Recognition of an FeS cluster biogenesis domain-containing protein by an antibody Fv

Target, an FeS cluster biogenesis domain-containing protein: MIADNIIIMMCITDEATGIIQEMQKEMTPDLYLTLFSGGVGCGAPVIKLEMKPALEDDIIENISGFEIRIRPAIMKFLPDAEILVEDTFWGKKLKVKTVYGCR

Starting Fv: VH: QVQLLQSGAELVRPGSSVKISCKASGYTNKLSNIHWVKQRPGQGLEWIGQITHLFGTTHYNGNFRDKATLTADKSSSTAYMHLSSLTSEDSAVYFCARVTFFPKPTIYWGQGTLVTVSA VL: DIQMTQSPASLSVSVGETVTITCRASENINDELIWYQQKQGKSPQLLVYAADTLADGVPSRFSGSGSGTQYSLKINSLQSEDFGSYYCQHYKTYPYTFGAGTKLEIK

Predicted complex (target, then binder):
């Protein structure tokens, strides 16, 4: 069994922290803040951060004071990743920028 | 279930200003934002700008930068558009739209506010 | 600014016919395109987003297609409630410009 003591070195911007706090105030039962693959681009998964149902093999980490679930398959792409905010037509959205694949 | 109610029609003089309100009722996503759109009589739609409801961050069409000012009141779920230095070119119906991504992309429109600028 | 060229400007057709409306963007918009329907005296209503995804409650006779700079809205077997104006809008980058519109009239 791979140990859960792997340290994840990710940054969350101040703006993203605010968005996450607002998302958590609107808590929906059985949905959890989760890092997962939204597809593949440039030879690596496109990493996303959204509220998702839990899976049994999720890895649970505390990142900058937030409990975040991680799909195991994307763990190796998270070191030095940044969680930031993108202004879009649809509003402010969380964006994950990794050092792998498409930036 | 979400409804957007805009303030009533305005008949105003050139050189004056007007403030249009757009109030959301029902369930709302605080991370969505409000867009404003102009439609002159018998003509198409023109994007004015947007404001993020919670944070007050604004983006404007350059054509409206010196004409429109967007604000919001978080506590009343109301967005405002202030139009200044009115001319006959500003006579139009003005729509607000609440645009949200989560859980699914959705757009809720206000009923429109007619502004008539008459000497 | 990205320019949206919409055609035709107007179209006179009968119930039961098939209609295609097009929008061309001055640069690649990566499928970030919306189609709206606006009935006279009413607010616009979302029909299609992401170029090809129908909004909830939109009849299946509507479909969106296209990529890059060329996009289309198709209405199969036109119904009487489909008459009105149609607009495209890109949402790639500010400003989020609209096409000039297509007025769909009964023949």

The site has two main parts. A turn between strands, within D87 to K93, presents the aromatic rings of F89 and W90, and a neighboring helix presents E15, I19, E22, M23 and E26. Target residues carry no prefix, while H: and L: mark the antibody's heavy and light chains, each numbered sequentially. All structures and binding effects described here are computational predictions, and none has been measured in a laboratory.

In the starting design, CDR-H3 and the light chain surround F89 and W90, and H:N33, H:H35 and L:Y96 hydrogen-bond to the F89 backbone. CDR-H1 and CDR-H2 reach the helix and K92. Each candidate is made from, and compared with, the best design so far, called the parent.

1. H:H59K/H:F101L. In the parent, H:H59 grazes D87, and H:F101 in CDR-H3 rests against W90 and K93. The pair is computed to be neutral, and the parent is kept. The lysine makes only marginal contact with D87, while the leucine keeps W90 but loses K93. H:N33 gains packing and a backbone hydrogen bond with W90, which may offset the loss of the ring.

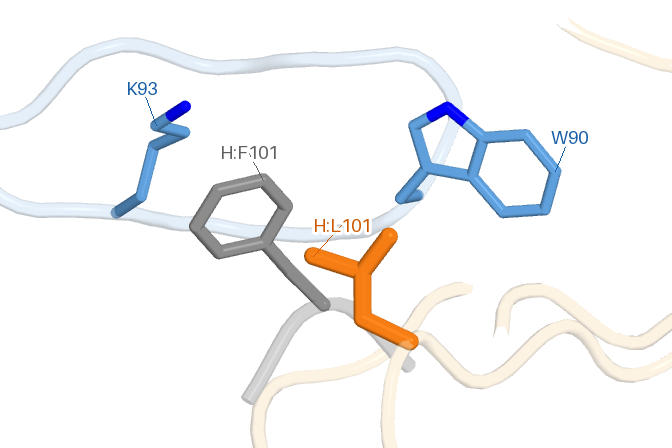
H:F101L beside W90 and K93, with the old side chain in gray, the new one in orange and target residues in blue. In every panel, a dashed line is a polar contact in that particular model; only those that persist from model to model count as bonds in the text.

2. H:V99L/L:Y91F/L:Y94F. H:V99 and L:Y91 each contact F89 and W90, and L:Y94 brushes D87. The computed effect is negligible, so nothing is carried forward. H:L99 still meets both rings, L:F91 keeps only F89, and L:F94 has no lasting contact. Gains by H:N33 on W90 and H:T57 on K92 accompany losses by H:I107 on F89 and L:Y49 on W90. These conservative mutations seem merely to redistribute the packing.

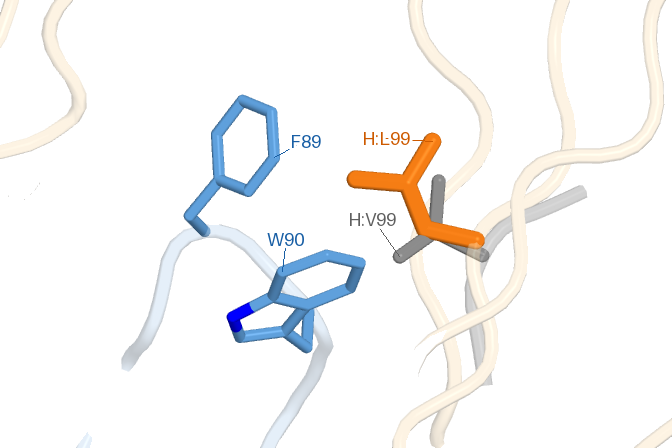
H:V99L beside F89 and W90.

3. H:T106S/L:I34Y. H:T106 lies at the edge of W90, whereas L:I34 in CDR-L1 sits directly against F89 and W90. This candidate is computed to be unfavorable and is set aside. No reliable bound structure emerges, so contacts cannot explain the result. Tyrosine may be too bulky for the space beside the target's rings, although its effect is not separated from the serine's.

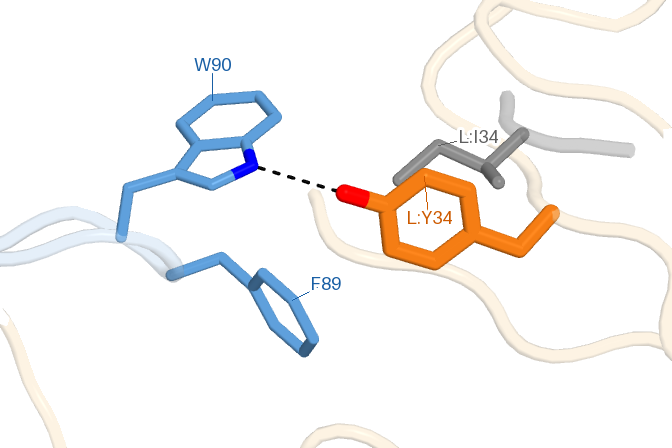
L:I34Y with F89 and W90.

4. H:T57S/L:Y96R. H:T57 lightly touches D87 and K92, while L:Y96 in CDR-L3 lies against F89 and hydrogen-bonds to its backbone. The change is computed to be unfavorable, and the parent stays. Arginine keeps the packing without the hydrogen bond, serine only brushes K92, and H:F55 gains E15. One plausible cost is the placement of a positive charge against the nonpolar F89, where water may have limited access.

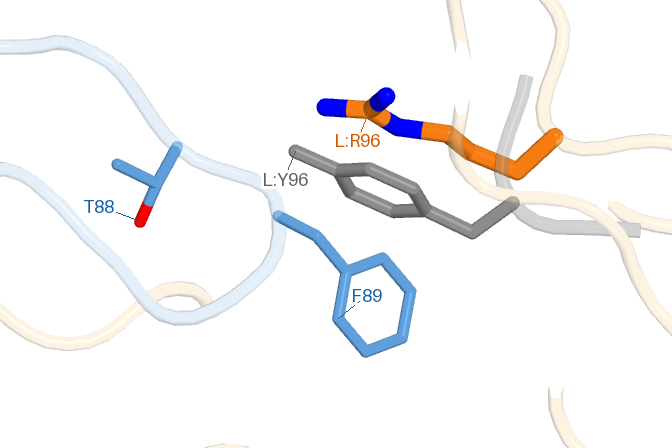
L:Y96R beside T88 and F89.

5. H:N29S/H:L31I. Both positions lie in CDR-H1 and face the helix, with H:N29 just reaching E26 and H:L31 resting on I19. The pair is computed to be favorable, and this candidate becomes the parent. The serine hydrogen-bonds to E26. The isoleucine keeps I19, adds E22 and forms a main-chain hydrogen bond with the K92 backbone. A short hydroxyl side chain suits a carboxylate partner, and beta branching may seat the loop better on the helix, but neither mutation can be credited alone.

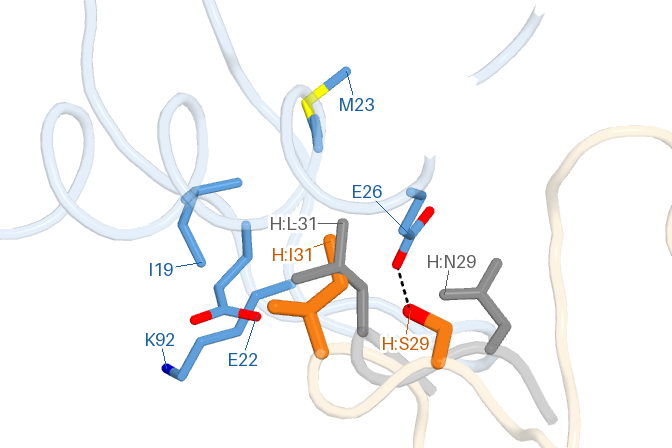
H:N29S/H:L31I with I19, E22, M23, E26 and K92.

6. L:I34L/L:Y91G/L:Y96Q. L:I34 and L:Y91 flank F89 and W90, and L:Y96 engages F89 through packing and a hydrogen bond. The computed outcome is essentially unchanged, and the parent is retained. Leucine preserves contact with both rings, glycine hardly reaches F89, and glutamine lies against F89 without the hydrogen bond. Neither tyrosine therefore appears indispensable. This suggests that the penalty in candidate 4 comes from the arginine itself or from H:T57S, more than from the missing bond.

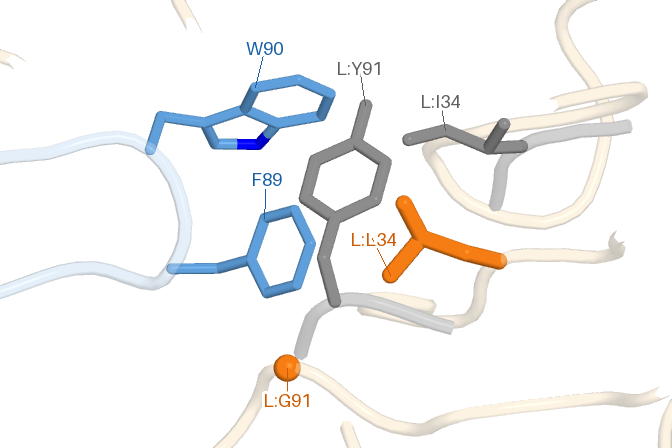
L:I34L/L:Y91G beside F89 and W90.

7. H:S32F/H:F55L. H:S32 skims W90 and G91, and H:F55 in CDR-H2 spans I19 and K92. Together the mutations are computed to be unfavorable, and both are dropped. The new phenylalanine finds no stable partner, and the leucine holds K92 but gives up I19. The hydrogen bonds from H:S29 to E26 and from H:I31 to K92 disappear, as does the contact of H:L54 with E22. Leucine may be too short to bridge helix and strand, and bulk at H:32 may displace CDR-H1.

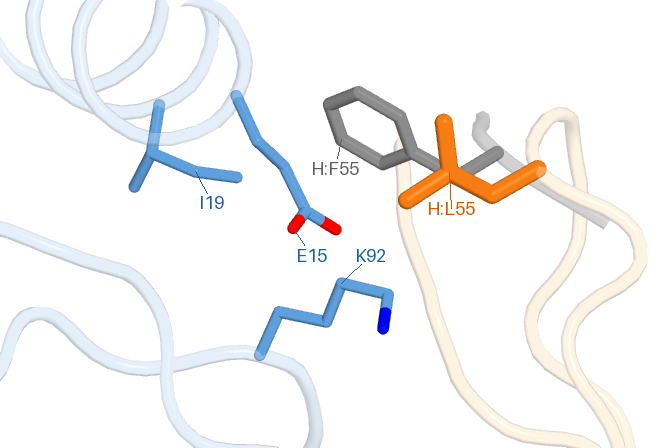
H:F55L with E15, I19 and K92.

8. H:K30Q/L:Y94F. Both residues are peripheral, H:K30 near E26 and L:Y94 near D87 and T88. The candidate is computed to be on a par with the parent, which remains in place. Glutamine makes no persistent contact, while L:F94 and H:H59 settle against D87. As in candidate 2, the hydroxyl of L:Y94 seems to matter little.

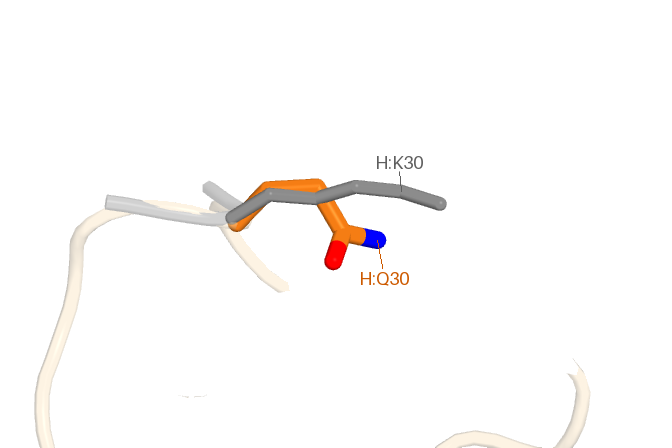
H:K30Q, with no target residue near enough to be drawn.

9. H:T52G/H:I107L/L:Y49E. H:T52 lies against K92, H:I107 against F89 and W90, and the framework residue L:Y49 against W90. The combination is computed to be unfavorable and is not adopted. Leucine and glutamate keep the aromatic contacts, but glycine nearly loses K92. H:N33 loses its bond to the F89 backbone, and H:F55 trades I19 for E15 as H:L54 moves onto G18 and I19. A looser CDR-H2 or a carboxylate against the tryptophan could each account for the penalty.

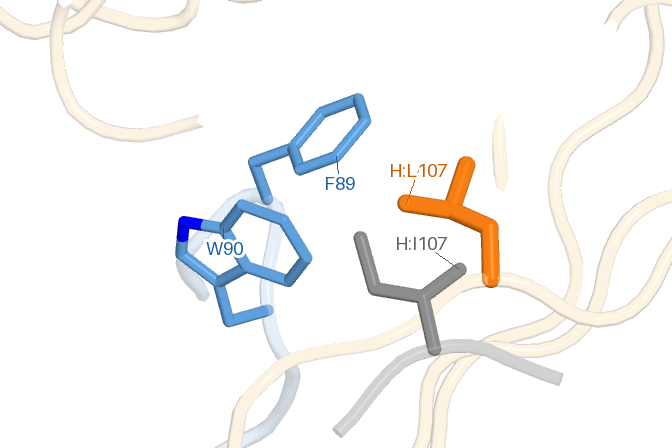
H:I107L beside F89 and W90.

10. H:T52D/H:V99T/H:F101P. H:T52 meets K92, and in CDR-H3, H:V99 meets F89 and W90 while H:F101 meets W90 and K93. This set is computed to be favorable and defines the new parent. Threonine, similar in shape to valine, preserves the packing and adds hydrogen bonds to the backbone of F89 and W90. Proline covers W90, G91 and K93 and may stiffen the loop. Aspartate lies against K92 with a complementary charge, though no salt bridge is seen.

Along the helix, H:K30 gains E22, H:I31 gains M23 and H:F55 gains E15. Meanwhile H:I31 loses its backbone bond to K92, H:N33 leaves G91 and H:F102 leaves M51. Satisfying the turn's polar backbone is an attractive explanation, but the three mutations are only tested together.

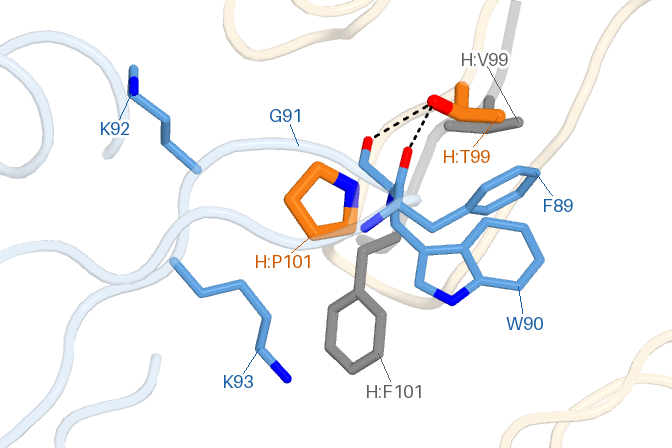
H:V99T/H:F101P with F89, W90, G91, K92 and K93.

11. H:K30L/H:I31L/H:T58A. H:K30 rests on E22 and hydrogen-bonds through its backbone to E26, H:I31 covers I19, E22 and M23, and H:T58 has no regular contact. The result is computed to be unfavorable, so the parent stands. H:L30 keeps E22 but loses the E26 bond, and the alanine stays clear of the target. H:L31 regains the K92 backbone bond, yet touches only I19 on the helix. Taken with candidate 5, this suggests that broad helix contact matters more than that bond.

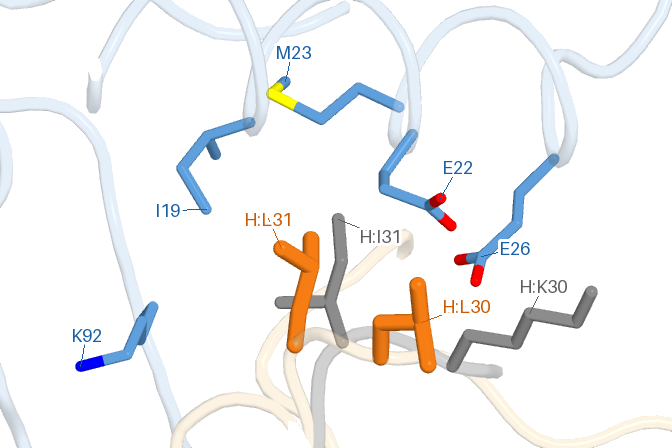
H:K30L/H:I31L with I19, E22, M23, E26 and K92.

12. H:S29G/H:F55I. H:S29 hydrogen-bonds to E26, and H:F55 lies across E15, I19 and K92. The pair is computed to be unfavorable and is discarded. Glycine has no hydroxyl to offer E26, and the backbone bond from H:K30 to E26 also goes. Isoleucine retains only K92, like the leucine of candidate 7. Both mutations withdraw contacts from the helix, which probably explains the outcome.

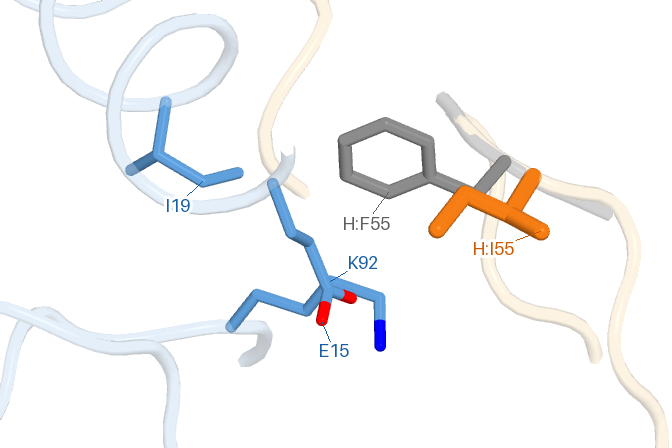
H:F55I with E15, I19 and K92.

13. H:I107Q/L:K92D. In this parent H:I107 only grazes F89 and W90, and L:K92 in CDR-L3 has no consistent target contact. The mutations are computed to be favorable, and both pass into the new parent. Neither new side chain engages the target any more closely, so their own contacts do not explain the gain. Hydrogen bonds appear elsewhere, from H:T57 to the target's K92, from H:H59 to D87, and once again from L:Y96 to the F89 backbone. An indirect effect on loop position or overall charge is possible.

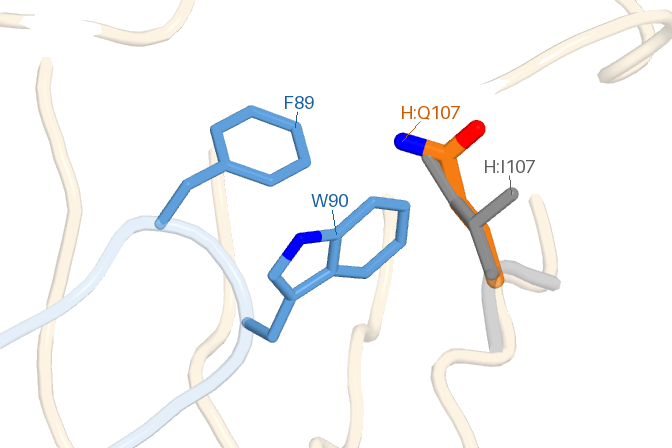
H:I107Q beside F89 and W90.

14. H:D52W/L:Y49L. H:D52 sits against K92 and L:Y49 against W90. This candidate is computed to be strongly unfavorable, and the parent is kept. Tryptophan reaches both I19 and K92, and leucine still meets W90. New contacts link H:Q50 to the T88 backbone, H:F102 to E26 and L:Q89 to F89. However, CDR-H1 loses the H:K30 bond to E26, the H:I31 contact with M23 and an H:N33 bond to the T88 backbone. The large indole may shift the interface while removing a negative charge beside K92, and loss of the L:Y49 ring may contribute.

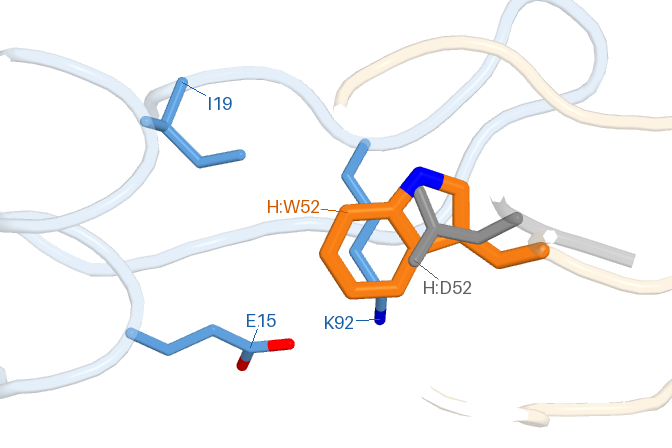
H:D52W with E15, I19 and K92.

15. H:T28I/H:T100L/H:F102L. H:T28 has no settled contact, H:T100 pairs its backbone with that of W90, and H:F102 rests on M23 and M51. The net effect is computed to be neutral, leaving the parent in place. Isoleucine remains disengaged, and H:L100 keeps the main-chain bond, which needs no particular side chain. H:L102 leaves the methionines and only brushes E50 and K93. The hydrogen bonds gained in candidate 13 vanish, perhaps balanced by a salt bridge from H:D52 to K92 and by H:Y27 packing against and hydrogen-bonding to E26.

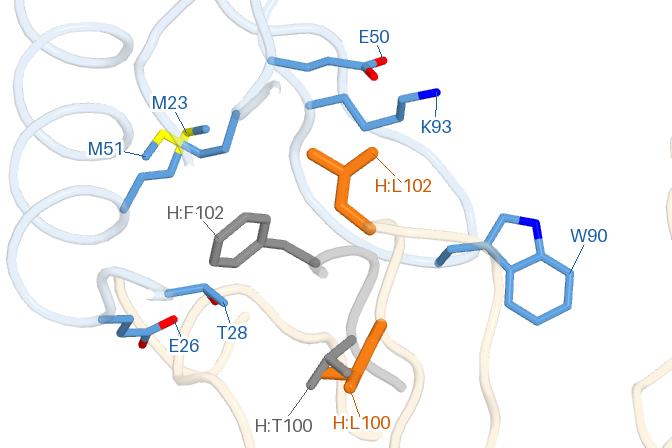
H:T100L/H:F102L with target residues including M23, E26, E50, M51, W90 and K93.

The best design is candidate 13, which carries H:N29S/H:L31I/H:T52D/H:V99T/H:F101P/H:I107Q/L:K92D. It is computed to be far more favorable than the start, with moderate confidence in the modelled interface.

Final Fv: VH: QVQLLQSGAELVRPGSSVKISCKASGYTSKISNIHWVKQRPGQGLEWIGQIDHLFGTTHYNGNFRDKATLTADKSSSTAYMHLSSLTSEDSAVYFCARTTPFPKPTQYWGQGTLVTVSA VL: DIQMTQSPASLSVSVGETVTITCRASENINDELIWYQQKQGKSPQLLVYAADTLADGVPSRFSGSGSGTQYSLKINSLQSEDFGSYYCQHYDTYPYTFGAGTKLEIK

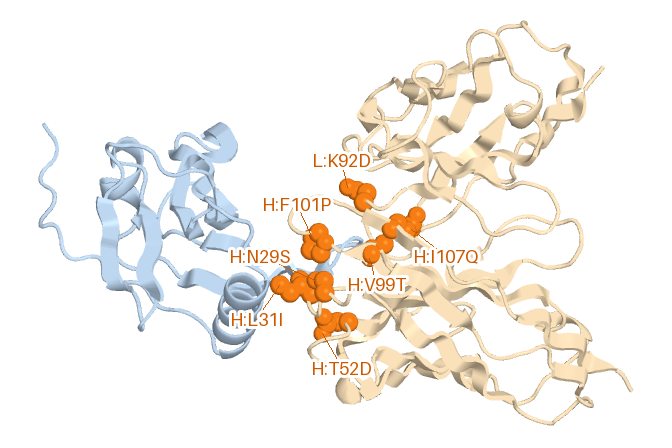
The final complex, with the target in pale blue, the binder in pale orange and side chains that differ from the start as orange spheres.

The predictions favor a binder that encloses F89 and W90 while hydrogen-bonding to the backbone of their turn. H:P101, H:P105, L:I34, L:Y49, L:Y91 and L:Y96 supply packing, and H:N33, H:H35 and the main chain of H:100 supply polar partners. A small hydroxyl-bearing residue at H:99 does both. On the helix, the favored pattern is serine at H:29 for E26, isoleucine at H:31 for I19, E22 and M23, and an aromatic ring at H:55 bridging I19 and K92. A compact acidic residue at H:52 suits K92.

The predictions disfavor aliphatic replacements at H:55, glycine or tryptophan at H:52, large aromatics at H:32 or L:34, arginine at L:96, and glutamate or leucine at L:49. They tolerate the substitutions tried at H:59, H:100, H:102, L:91 and L:94. Because every candidate combines mutations, these preferences for individual positions remain inferences.